Mutating a minibinder against a 3-hydroxyacyl-CoA dehydrogenase domain

The target is a bacterial 3-hydroxyacyl-CoA dehydrogenase NAD-binding domain-containing protein.

Target sequence: GSQIAMQNAFFGFNVTIFDKEPEKVKERIAKLMPIYAKFYDKSPAQAQVITDAIRYVTDLGEAVAQADLVIEALPEVLDIKNEFYKALAKVAPSHTIFASNSSTLIPSQMVEATGRPDKFLALHFANRIWVNNTAEVMGSAHT

Starting binder: MTIALQAESVETVYVRDDDDDDDDDDDDDGDYIITFHSDQASLTLDVYPDGNGVRLAKAVWTPR

Folding the sequences together gives this model.
Amino acid sequence: GSQIAMQNAFFGFNVTIFDKEPEKVKERIAKLMPIYAKFYDKSPAQAQVITDAIRYVTDLGEAVAQADLVIEALPEVLDIKNEFYKALAKVAPSHTIFASNSSTLIPSQMVEATGRPDKFLALHFANRIWVNNTAEVMGSAHT
Amino acid sequence: MTIALQAESVETVYVRDDDDDDDDDDDDDGDYIITFHSDQASLTLDVYPDGNGVRLAKAVWTPR
């Protein structure tokens, strides 16, 4: 989850993190910052500005009020995810797209809880997101 | 954890099947591309159905 947040922050998106343990997430983000700074050729000061712009919110409605995309990276437990999607569906704007970063659960078991089957995606992120993104983009963009 | 993204703009483009067998399949069978734009880059989701009412996506970030 933390790599996804950093990737989007470094690409200029407005990132909000919703998590029960925001201090642990902040620690993980801080460890990623020098890696992302080096890979994207940012000074430590530039990387710190980008990283500091990430919002940490403990109220779900506040976290998603302006969201175009919500990426869910909760534990791989169906009841936990379905409970979350039911709550998310009540507060997220109708245009918001939901994406589950699940590798082990059957996505059809979650789609009903979202209440928006046409806006629910199973999303697959490659390992080392920062490496694969560059390679795929160059191949696709030139043809 | 859960990550909420706000983009500067969002666009969706439906990708046509080949013109030989495009016979108006089921409503959910088409591929489409969702692109979220920032002032510095775009995030592109390439979305396709898996046959069970589930939509799969790949994500690619493209710097400007």

All structures here are modelled, and every effect on binding is predicted from them rather than measured.

1. The first mutant changes the starting binder, its parent, by I to L at position 34, Q to K at 40, L to D at 43 and K to E at 58. This form is predicted to grip the target far less tightly. No reliable bound arrangement emerges. The parent's L43 lies against target F13, so a charge there may be costly, though four simultaneous mutations leave the cause open.

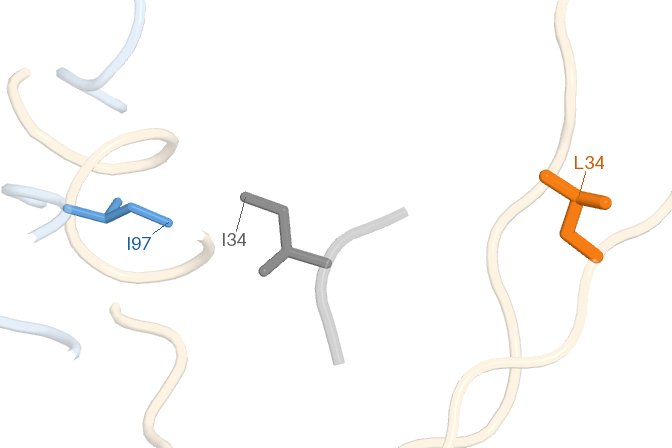
I to L at position 34, overlaid on the parent's pose beside target I97, with the old side chain gray, the new orange and the target blue. Only one of the repeated predictions is pictured each time, with dashes for its possible hydrogen bonds; the text follows the consensus of the predictions, so the two can differ.

2. This mutant carries Q to Y at position 6, V to K at 10, F to Y at 36 and V to I at 54. Predicted binding is much weaker. Binder Y6 adds packing against target N14, but position 10 gives up target D68 and position 36 gives up target I97. These losses may outweigh the gain.

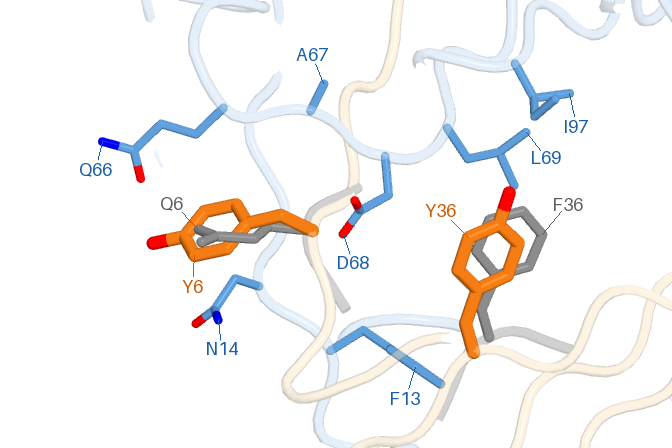
F to Y at position 36 and Q to Y at 6, with target F13, N14, Q66, D68, L69 and I97.

3. After L to H at position 56, the modelled interface is plausibly more stable. Leucine only grazes target A122, whereas histidine rests against target A122 and H124 and hydrogen-bonds to the latter. Binder A59 also gains backbone hydrogen bonds with target H124 and A126, although binder R55 leaves target L121. A polar ring appears to secure this strand. The mutant becomes the parent.

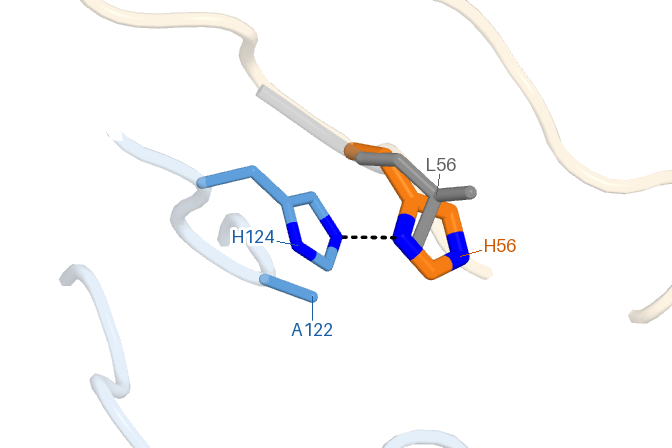
L to H at position 56, with target A122 and H124.

4. For M to F at position 1, L to P at 5, F to Y at 36 and S to A at 38, computed binding is far lower. Binder F1 additionally reaches target V25, but position 5 loses its backbone hydrogen bonds with target D68 and L69, and position 38 its bond to target F11. Proline lacks an amide hydrogen, making disrupted strand pairing a likely contributor.

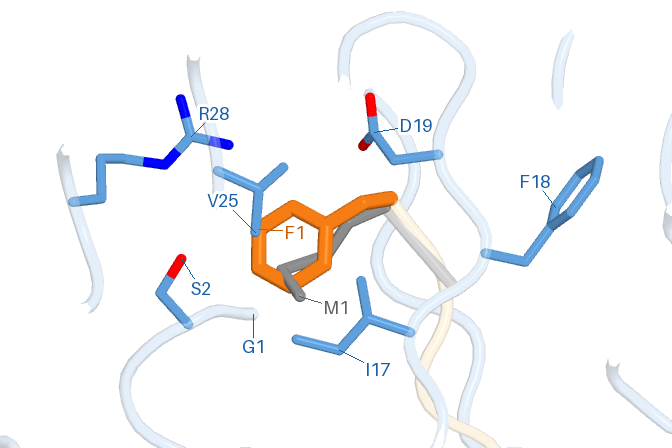
M to F at position 1, with target G1, S2, I17, D19 and V25.

5. With S to Y at position 38, predicted binding deteriorates relative to the parent. Serine hydrogen-bonds to the backbone of target F11 and touches target G12 and F13; tyrosine keeps only F13. Binder Q6 also loses its backbone pairing with target N14. This loop position seems to suit a small hydrogen-bond donor.

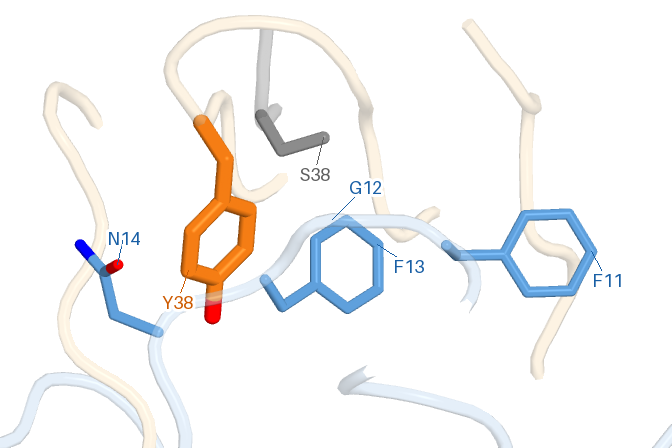
S to Y at position 38, with target F11, G12, F13 and N14.

6. Modelling H to M at position 56 suggests poorer binding to the target. Methionine still meets target A122 but neither touches nor hydrogen-bonds to target H124. Like the original leucine, it offers a nonpolar surface where a polar partner appears useful.

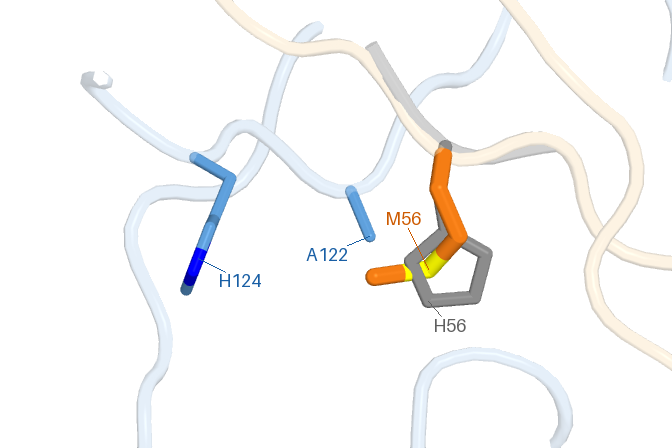
H to M at position 56, with target A122 and H124.

7. The mutant with A to V at position 4, L to W at 5, I to T at 34 and H to F at 56 is expected to hold the target much less tightly. Its placement is too uncertain to read contacts from. The parent's A4 and L5 pair with target strands, where larger side chains might crowd the fit, and phenylalanine cannot reproduce histidine's hydrogen bond.

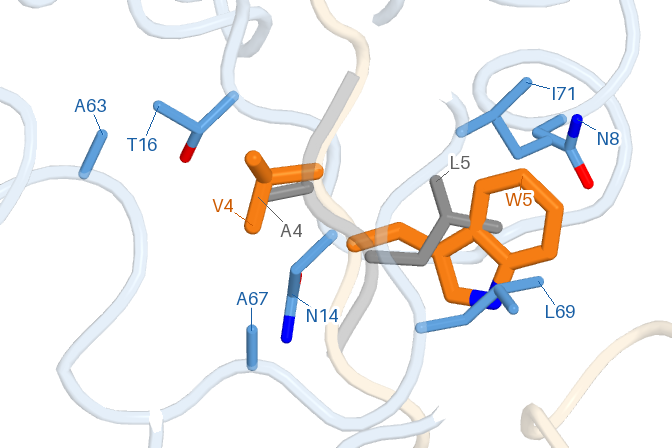
L to W at position 5 and A to V at 4, with target N8, T16, L69 and I71.

8. Predicted binding after A to E at position 57 is much weaker. Alanine pairs through its backbone with target A122 and H124. Glutamate loses both bonds, instead reaching the A122 backbone with its side chain. Binder R55 also loses its pairing with target A122, and binder V54 leaves target P107 and S108. The long, charged side chain seems to dislodge the strand despite new contact with target L123.

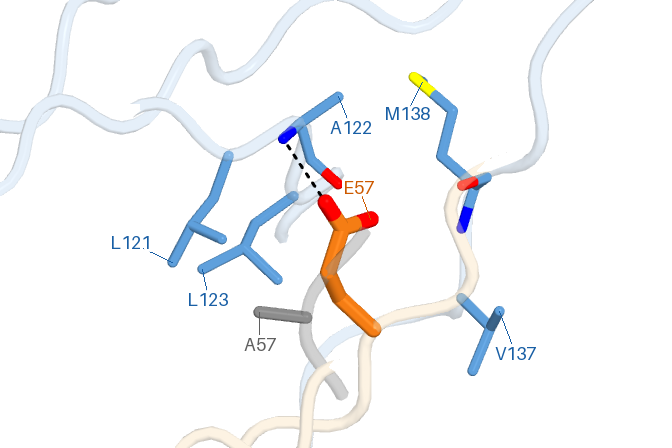
A to E at position 57, with target L121, A122 and L123.

9. After I to V at position 3, A to S at 4, F to N at 36 and A to L at 59, the modelled interface is plausibly far less stable. No dependable complex results, so contacts cannot settle why. The parent's I3 lies against target I4 and A5, and its F36 against target F13 and L69; shrinking both may sacrifice hydrophobic packing.

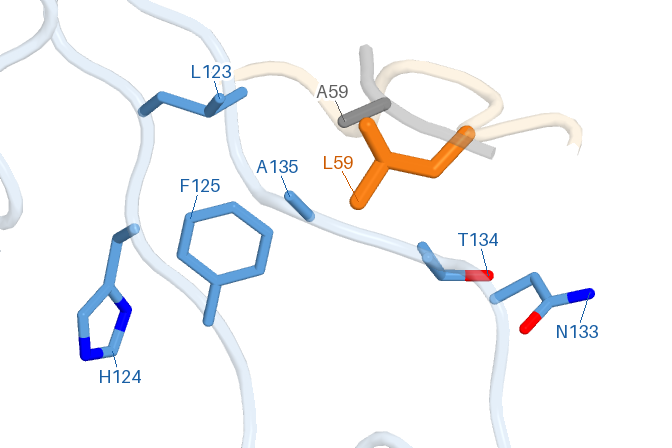
A to L at position 59, with target L123, H124 and F125.

10. For L to Q at position 5, S to A at 38, V to I at 54 and R to V at 55, computed binding is much lower. The binder finds no convincing position on the target. Possible causes include a polar glutamine where leucine met target V15 and L69, and removal of the serine hydroxyl that bonded to target F11.

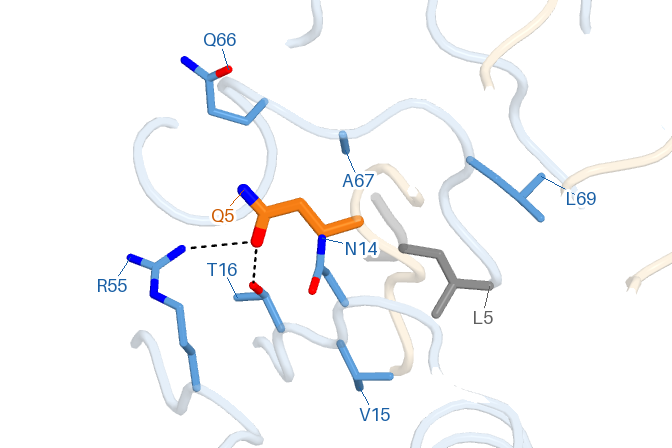
L to Q at position 5, with target N14, V15, T16 and L69.

11. With H to K at position 56, predicted binding falls off relative to the parent. Lysine merely brushes target A122 and misses target H124, while binder A59 loses its backbone bond with target A126. Polarity alone appears insufficient here; histidine's shape probably matters too.

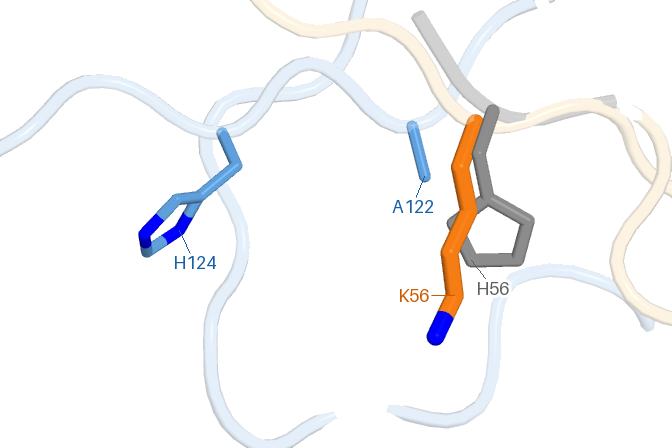
H to K at position 56, with target A122 and H124.

12. Modelling A to R at position 41 suggests poorer binding. Arginine retains contact with target F11 and adds a hydrogen bond to the backbone of target F10, so the contacts do not explain the decline.

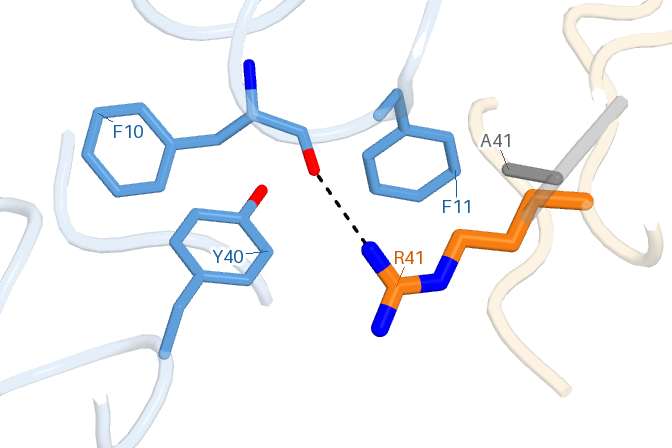
A to R at position 41, with target F10, F11 and Y40.

13. The binder with R to L at position 55 is predicted to grip the target about as tightly as the parent. Backbone pairing with target A122 persists, and leucine adds contact with target D118 and L121 to no evident benefit. The backbone may matter most here. The parent keeps R55.

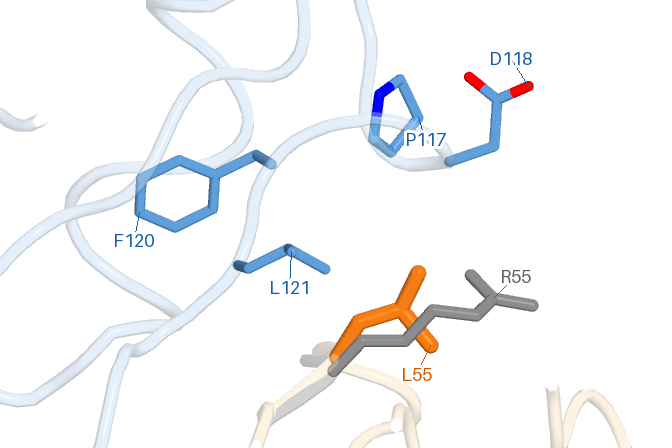
R to L at position 55, with target P117, D118, F120 and L121.

14. After M to H at position 1, I to W at 34, D to T at 39 and N to S at 52, predicted binding is much weaker. Binder H1 hydrogen-bonds to the backbone of target G1 and S2, and binder W34 reaches target L121. Packing is lost between position 1 and target S2, and between binder A4 and target V64. These changes do not readily explain so large a drop.

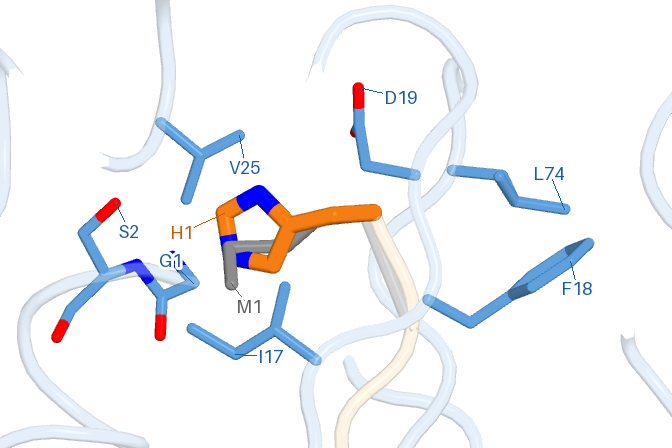
M to H at position 1, with target G1, S2, I17 and D19.

15. After T to V at position 2, I to V at 34, V to D at 54 and A to P at 59, the modelled interface is plausibly more stable. Binder V2 adds target L74 to its hydrophobic neighbours, target F18 and F84. Binder D54 hydrogen-bonds to the side chain and backbone of target S108, and binder R55 to the backbone of target P117. These gains may outweigh position 59's lost backbone bonds with target H124 and A126, though no mutation can be credited alone. All four pass into the new parent.

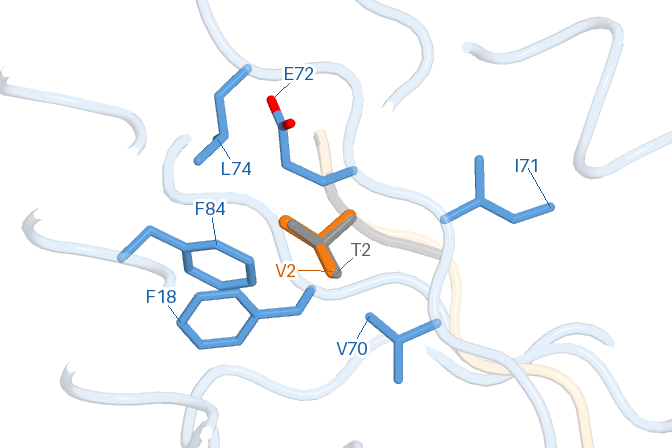
T to V at position 2, with target F18, L74 and F84.

16. For Q to M at position 40, L to F at 43, D to V at 54 and W to L at 61, computed binding is lower. Binder M40 settles against target F11, and binder F43 reaches target L69 and I71. However, position 54 loses its hydrogen bonds to target S108, and position 61 trades target N8 and F125 for W130. The added packing may not repay the lost hydrogen bonds, including tryptophan's to target N8.

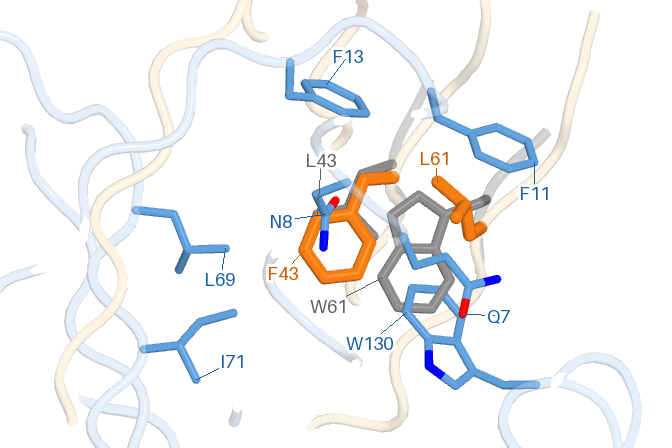
W to L at position 61 and L to F at 43, with target N8, F11, F13, L69, I71 and W130.

The best design by prediction is mutant 15, which differs from the start in having V2, V34, D54, H56 and P59.

Final binder: MVIALQAESVETVYVRDDDDDDDDDDDDDGDYIVTFHSDQASLTLDVYPDGNGDRHAKPVWTPR

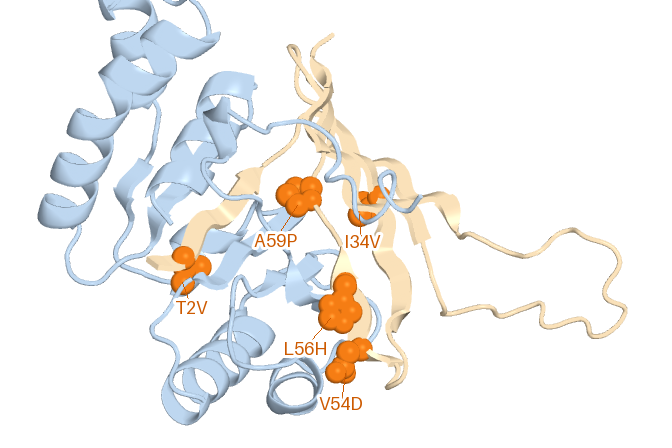
The final complex, with the target pale blue, the binder pale orange and the side chains that differ from the start as orange spheres.

The predictions favor a binder that pairs backbone to backbone with the target in two places: binder positions 1 to 6 along target N14 to D19 and D68 to A73, and binder positions 55 to 57 along target A122 to H124. The first stretch appears to suit nonpolar side chains at positions 1 to 5. The second favors alanine over glutamate at 57 and histidine over leucine, methionine or lysine at 56, while 55 accepts arginine or leucine. Binder D54 is a plausible partner for target S108, although it was only tested alongside other mutations.

Elsewhere, the favored models place binder F36 and L43 against target F13, small residues at binder positions 38 and 41 beside target F11, and binder W61 against target N8, F11 and F125. Single mutations argue against tyrosine at 38, arginine at 41 and especially glutamate at 57. Combined mutations warn, less conclusively, against replacing binder L5 or making positions 36 and 43 polar. Extra contacts alone do not ensure better predicted binding, particularly when they come at the expense of strand pairing.